The target is a sequence from human Pleckstrin homology-like domain family B member 1 (PHLDB1): SKVCRGYLVKMGGKIKSWKKRWFVFDRLKRTLSYYVDKHETKLKGVIYFQAIEEVYYDHLRSAAKKRFFRFTMVTESPNPALTFCVKTHDRLYYMVAPSAEAMRIWMDVIVTGAE

The starting binder is a 127-residue nanobody: EVQLVESGGGLVQPGGSLRLSCAASGFDFRLIFMSWVRQAPGKGLEWIGRIHTAGSTNYNPSLKSLVTISRDNSKNTLYLQMNSLRAEDTATYYCARIVVMKKNKKTGETTWYMDVWGQGTTVTVSS

Structure prediction before any mutation:
Amino acid sequence: SKVCRGYLVKMGGKIKSWKKRWFVFDRLKRTLSYYVDKHETKLKGVIYFQAIEEVYYDHLRSAAKKRFFRFTMVTESPNPALTFCVKTHDRLYYMVAPSAEAMRIWMDVIVTGAE
Amino acid sequence: EVQLVESGGGLVQPGGSLRLSCAASGFDFRLIFMSWVRQAPGKGLEWIGRIHTAGSTNYNPSLKSLVTISRDNSKNTLYLQMNSLRAEDTATYYCARIVVMKKNKKTGETTWYMDVWGQGTTVTVSS
Repeated sequence: SKVCRGYLVKMGGKIKSWKKRWFVFDRLKRTLSYYVDKHETKLKGVIYFQAIEEVYYDHLRSAAKKRFFRFTMVTESPNPALTFCVKTHDRLYYMVAPSAEAMRIWMDVIVTGAE
Repeated sequence: EVQLVESGGGLVQPGGSLRLSCAASGFDFRLIFMSWVRQAPGKGLEWIGRIHTAGSTNYNPSLKSLVTISRDNSKNTLYLQMNSLRAEDTATYYCARIVVMKKNKKTGETTWYMDVWGQGTTVTVSS
């Protein structure tokens, strides 16, 4: 019952391009999973709550803490104001919410879950 | 230019109540976690609490019974309601926006980083 579902745009892991993924936050399982689409038949990845080290607003974080290739970060999110980052031990996830309302909800659930 | 401006401070009698306001401008207030912090004269900073984007709150356990944090996203304003005020509540009260949540893997402790602070509003609790 403590589940949040919706599309977010995320930067791909292996191929660095922005991809639309169906995200499922599950407080009971303590996971943030993402799938190819809303049918949830092809899992693309799982972020475990206990693996989350940082959550932050991309456009408010210092550029000095981003990758050395600044132009990579400048060919950035299709909507920087709605981009948030989730850092785990082995990866930095960039996610873009489709609206301000969606961002409010996703930031709240992810930060609360990771806490 | 990002700004936070606190107001509502002043002199209040012991046992009294006071509501502080924090007016935000220069950013989308709706998207940002916010916090209240205070500093008594000659003392360090003391965290009061934070409010999340959807309105849930977390408080310093030692202050939880005395304070309530709320927000009005339509007015870009953060509030701190204080009740049953005591002399030790005399302090400068600051609002701040939270931009990073960081979790210490060894201790499980969470740190909240605040990049912009207001100038503060002073509350004096005195007979």

The site has two neighbouring parts. A target strand, E53 to Y56, and the loop residue Y57 pair backbone to backbone with the nanobody's CDR3. A helical surface carrying target R104, M107, D108 and V111, with E115 just beyond it, meets CDR1, CDR2 and binder W112.

Residues are numbered sequentially along each chain, not by an antibody scheme. Each variant is built on and compared with the incumbent, the best design so far. All structures and outcomes here are computed predictions, and none has been checked by experiment.

## Variant 1: T53Y and A54E

With T53Y and A54E together in CDR2, predicted affinity falls. In the starting design, binder T53 rests against target R104 and hydrogen-bonds to its backbone, while binder A54 lies against target D108.

The variant has no reliable modelled pose. Tyrosine may be too bulky here, or the new glutamate may repel target D108, but the two effects cannot be separated. The starting design remains the incumbent.

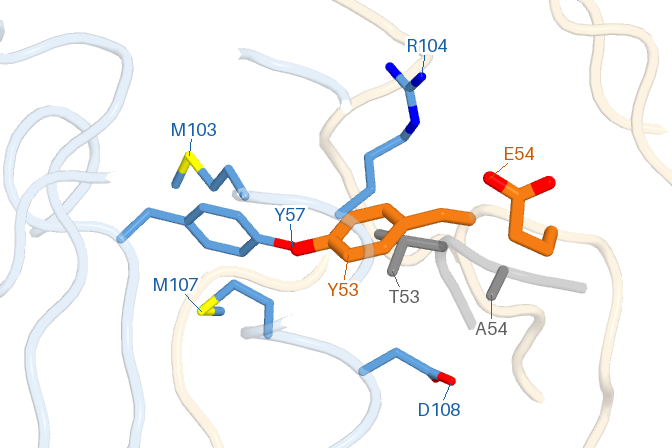
Binder edits T53Y and A54E, with old side chains in gray, new ones in orange and target residues, including R104 and D108, in blue. Throughout, dashed lines are the polar contacts of just the one model drawn; the discussion ignores those that don't recur across predictions.

## Variant 2: I32W and F33M

Predicted affinity decreases when CDR1 takes I32W and F33M. Beforehand, binder I32 touches target Y57, and binder F33 makes a backbone hydrogen bond to that tyrosine while covering target M107, D108 and V111.

The new complex is too uncertain to read contacts from. Losing the ring against the helix and adding bulk beside Y57 are both plausible costs. Neither edit is kept.

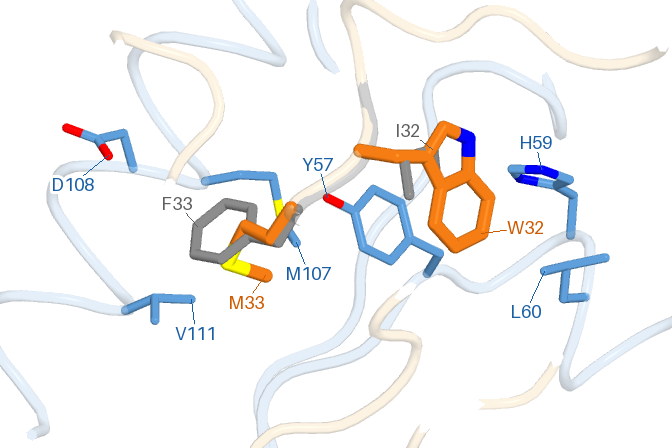
I32W and F33M beside target Y57, M107, D108 and V111.

## Variant 3: I32G and V100R

I32G in CDR1 is paired with V100R in CDR3, and predicted affinity rises. Binder V100 lies against target Y56 and R61; the arginine keeps the Y56 contact and adds a salt bridge to target E54. Glycine at binder position 32 only grazes target Y57, but binder I98 gains a backbone hydrogen bond to that tyrosine and binder V99 settles against it. Binder R97 and V99 both leave target L60.

The gain could come from the charge pair, from extra room around Y57, or from both. Both edits pass into the new incumbent.

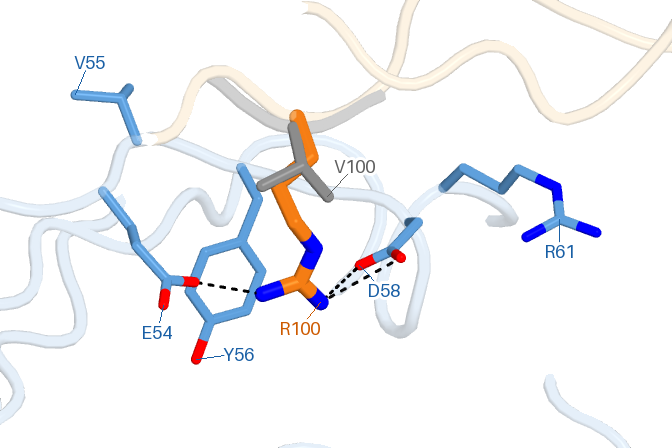
V100R with target E54, Y56 and R61.

## Variant 4: F33M

F33M, now on its own, makes predicted affinity fall sharply. The phenylalanine spans target M107, D108 and V111, whereas methionine reaches only V111. Nearby, binder L31 shifts from target A100 and R104 to Y57, and binder I98 loses its hydrogen bond to Y57.

Methionine is hydrophobic too, so the likely shortfall is shape: a thin, flexible chain covers less of the helix than a flat ring. The incumbent stands.

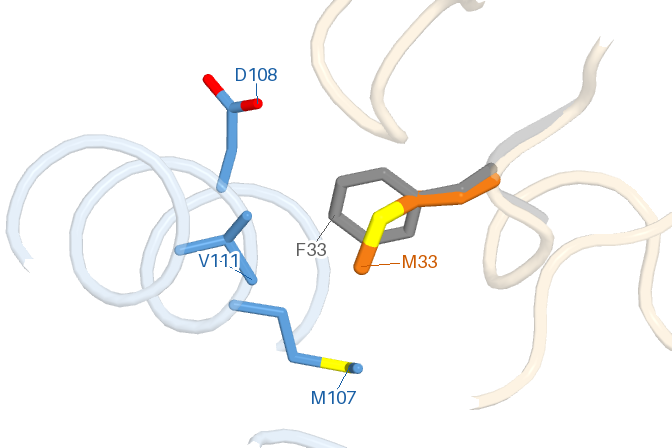
F33M with target M107, D108 and V111.

## Variant 5: M101H

The CDR3 edit M101H brings a large decrease in predicted affinity. Binder M101 links the two parts of the site, pairing its backbone with target V55 while nestling among target V55, V111 and A114.

No dependable pose emerges for the histidine variant. A rigid, polar ring probably fits poorly among those nonpolar side chains and may disturb the strand pairing. Methionine stays.

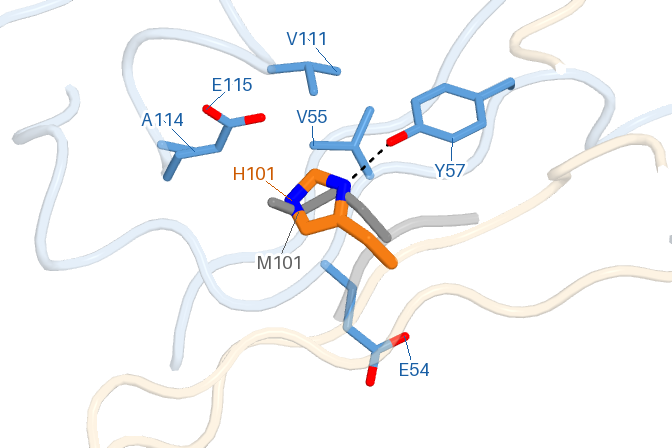
M101H near target V55, V111 and A114.

## Variant 6: F33W

Predicted affinity increases with F33W. Like phenylalanine, the tryptophan contacts target M107 and V111, but it also reaches V55 and Y57, makes a backbone hydrogen bond to Y57 and hydrogen-bonds to D108. In CDR2, binder T53 gains hydrogen bonds to target D108 as binder H52 loses one.

The indole seems to suit this spot because it is broad enough to span helix and strand, and it carries an NH that can serve the aspartate. That reading fits the predicted order of methionine, then phenylalanine, then tryptophan. F33W joins the incumbent.

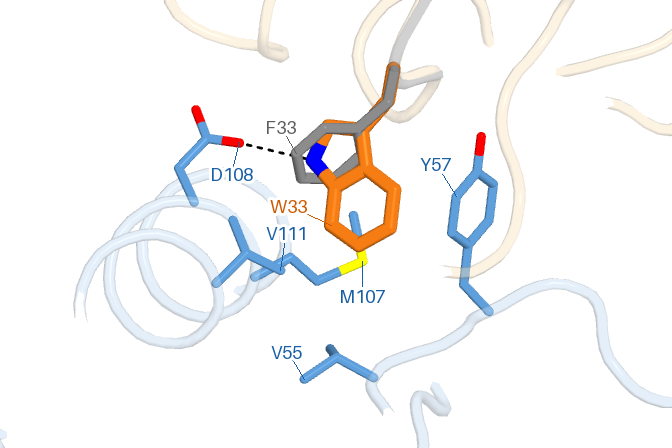
F33W among target V55, Y57, M107, D108 and V111.

## Variant 7: R30V and R100E

When R30V and R100E are combined, predicted affinity falls steeply. In the incumbent, binder R30 sits near the like charge of target R104, and binder R100 forms its salt bridge with target E54 while lying on Y56.

The variant cannot be placed on the target with confidence. Removing R30 should relieve a repulsion, so suspicion rests on R100E, which would set one acid beside another. The paired edits leave that unproven, and both are dropped.

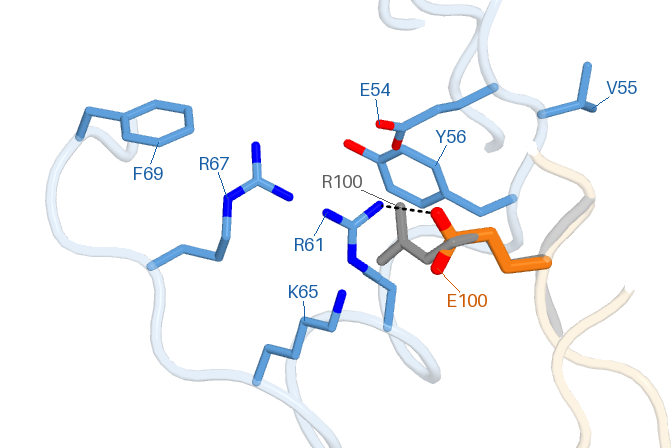
R100E with target E54, Y56, R61 and R67.

## Variant 8: W112Y

After W112Y in CDR3, predicted affinity decreases. The tryptophan lies across target V111 and E115, and tyrosine trades that packing for a hydrogen bond to E115. Elsewhere, binder W33 loses its backbone hydrogen bond to target Y57, and a salt bridge with target D58 passes from binder R97 to R100.

The new polar contact apparently does not repay the lost cover over V111. The incumbent keeps W112.

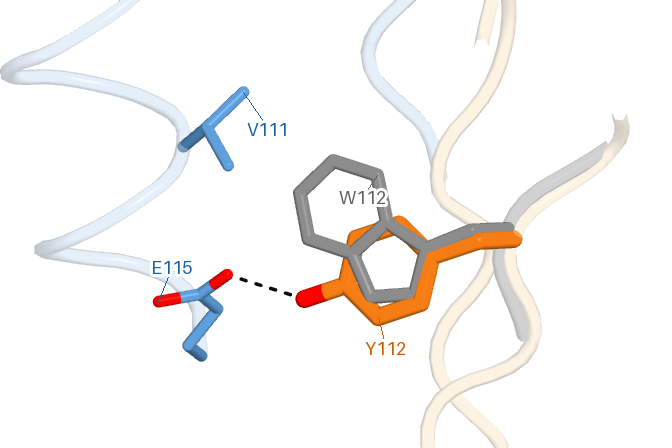
W112Y beside target V111 and E115.

## Variant 9: I98F and R100H

This variant carries I98F and R100H, and its predicted affinity decreases greatly. Binder I98 makes a backbone hydrogen bond to target Y57, which the phenylalanine hardly contacts. The histidine still lies on target Y56, but meets E54 with packing and a hydrogen bond in place of the salt bridge. Binder W33 also loses its hold on Y57.

Either the weaker charge pairing of a mostly neutral histidine or the disruption around Y57 could be responsible. Neither edit is carried forward.

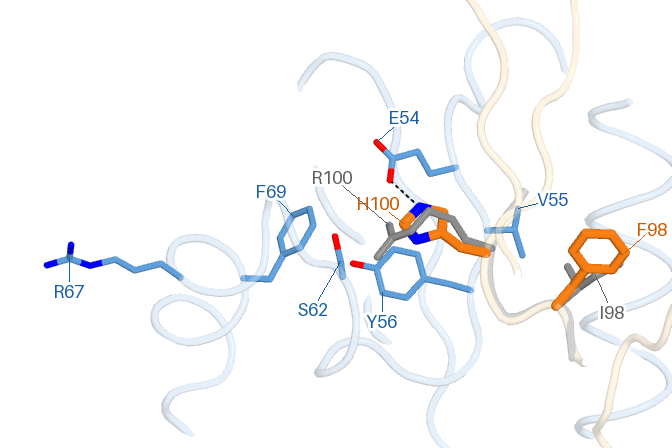
I98F and R100H with target E54, V55 and Y56.

## Variant 10: V99W and R100L

Predicted affinity falls with V99W and R100L. At binder position 99, tryptophan preserves the backbone pairing with target Y57, but its packing moves from Y57 to Y56, L60 and R61. The leucine touches target E54 and Y56 without being able to form a salt bridge, and the bridge from binder R97 to target D58 also disappears.

The added nonpolar contact may not offset the lost charge pairs, though neither edit is tested alone. The incumbent is unchanged.

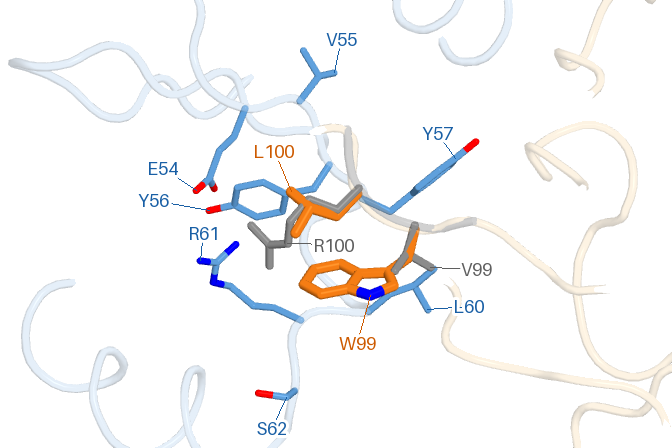
V99W and R100L near target E54, Y56, Y57, L60 and R61.

## Variant 11: H52Y

With H52Y in CDR2, predicted affinity rises. The histidine simply rests against target D108. Tyrosine instead lies over target V111 and T112 and hydrogen-bonds to E115. Binder N58 also gains a hydrogen bond to E115, and binder M101 picks up contact with target A114.

The longer side chain probably helps by covering nonpolar helix surface while bringing a hydroxyl within reach of the glutamate. This variant becomes the incumbent.

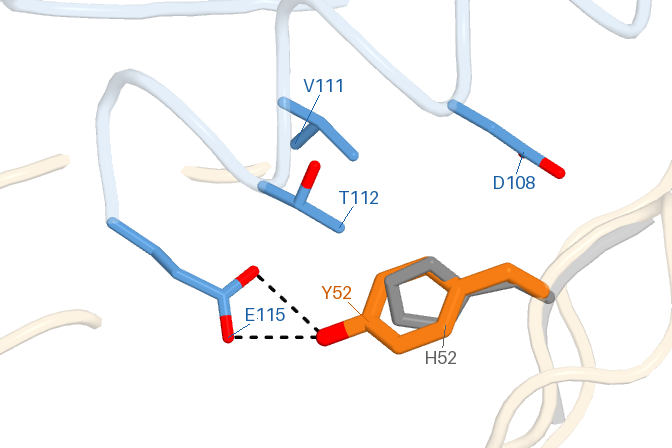
H52Y with target D108, V111, T112 and E115.

## Variant 12: V99L

V99L leaves predicted affinity about the same. The backbone pairing with target Y57 survives, while the side chain moves from target Y57 and D58 to H59. Binder L31 gains a backbone hydrogen bond to Y57 as binder I98 loses one.

The backbone may matter more here than the choice between two aliphatic side chains. The incumbent retains valine.

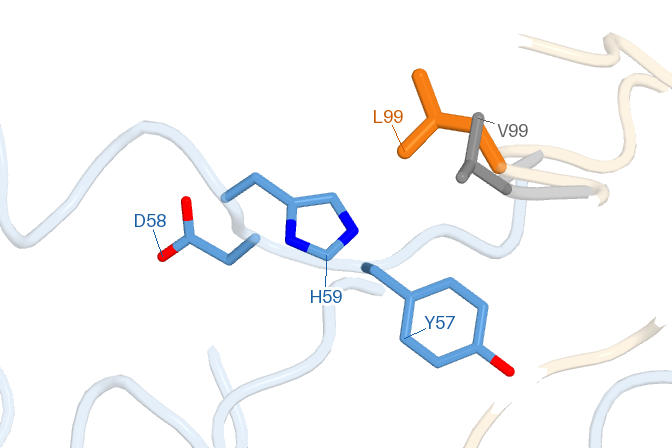
V99L beside target Y57, D58 and H59.

## Variant 13: R97I

At the base of CDR3, R97I decreases predicted affinity. Arginine and isoleucine each only brush target Y57, so the direct contacts do not explain the result.

The effect may be indirect: binder W33 loses target V55 and binder V99 loses target D58, although CDR1 gains other contacts. R97 stays.

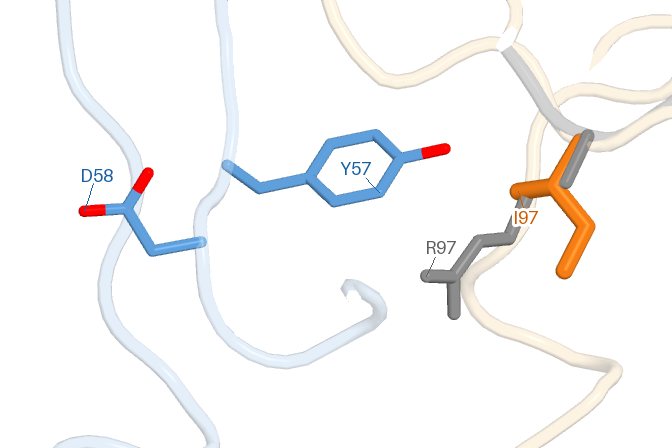
R97I near target Y57 and D58.

## Variant 14: A54N

Predicted affinity holds roughly steady with A54N. Alanine and asparagine make the same backbone hydrogen bond to target D108, and the larger side chain adds no contact of its own.

Elsewhere, binder R30 gains a salt bridge to target E101 while binder N58 loses its hydrogen bond to target E115, changes that may roughly cancel. The edit is not kept.

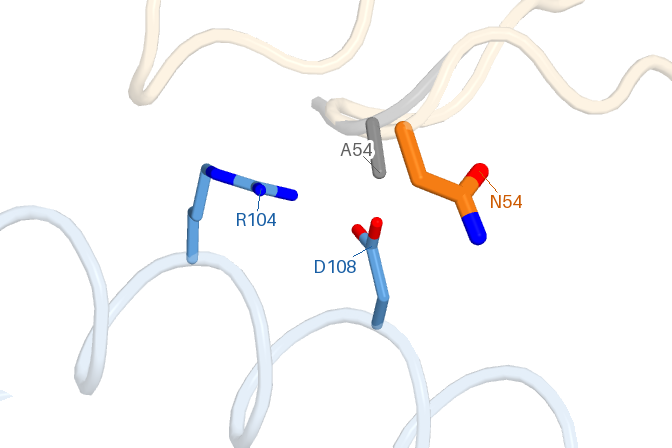
A54N with target R104 and D108.

## The best design and what the target favors

Variant 11 is the best overall, combining I32G, F33W, H52Y and V100R: EVQLVESGGGLVQPGGSLRLSCAASGFDFRLGWMSWVRQAPGKGLEWIGRIYTAGSTNYNPSLKSLVTISRDNSKNTLYLQMNSLRAEDTATYYCARIVRMKKNKKTGETTWYMDVWGQGTTVTVSS

Its predicted affinity is far above that of the starting design, and its interface is modelled with confidence.

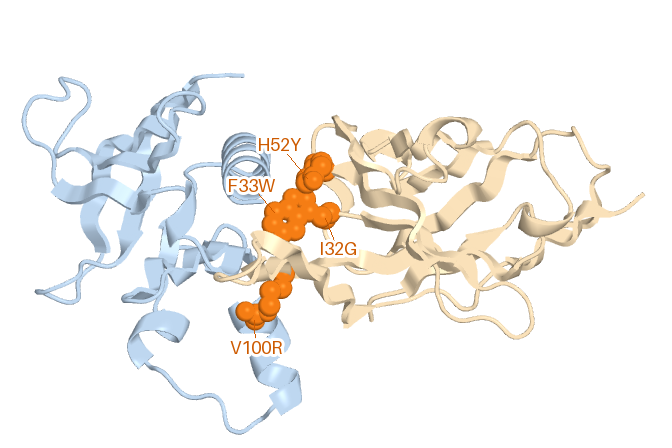
The whole final complex, with the target pale blue, the binder pale orange and the side chains that differ from the start as orange spheres.

Along the target strand, the predictions favor a CDR3 whose positions 99, 101 and 103 pair through their backbones with target Y57, V55 and E53. Position 99 accepts valine or leucine, while 101 prefers flexible, nonpolar methionine to histidine. Arginine at 100, facing target E54, is favored together with glycine at 32, though their separate contributions are unknown.

On the helix, the predictions favor large aromatic side chains around target V111. These are tryptophan at binder position 33, which also hydrogen-bonds to target D108, tyrosine at 52, which reaches target E115, and tryptophan at 112. Binder T53 supplies further hydrogen bonds, and position 54 tolerates alanine or asparagine.

The predictions argue against shrinking binder position 33 or 112, putting a polar ring at 101 or replacing R97 with isoleucine. Less certainly, because the evidence comes from paired edits, they also discourage bulky rings at 32, 53 and 98, and acidic side chains facing target E54 or D108.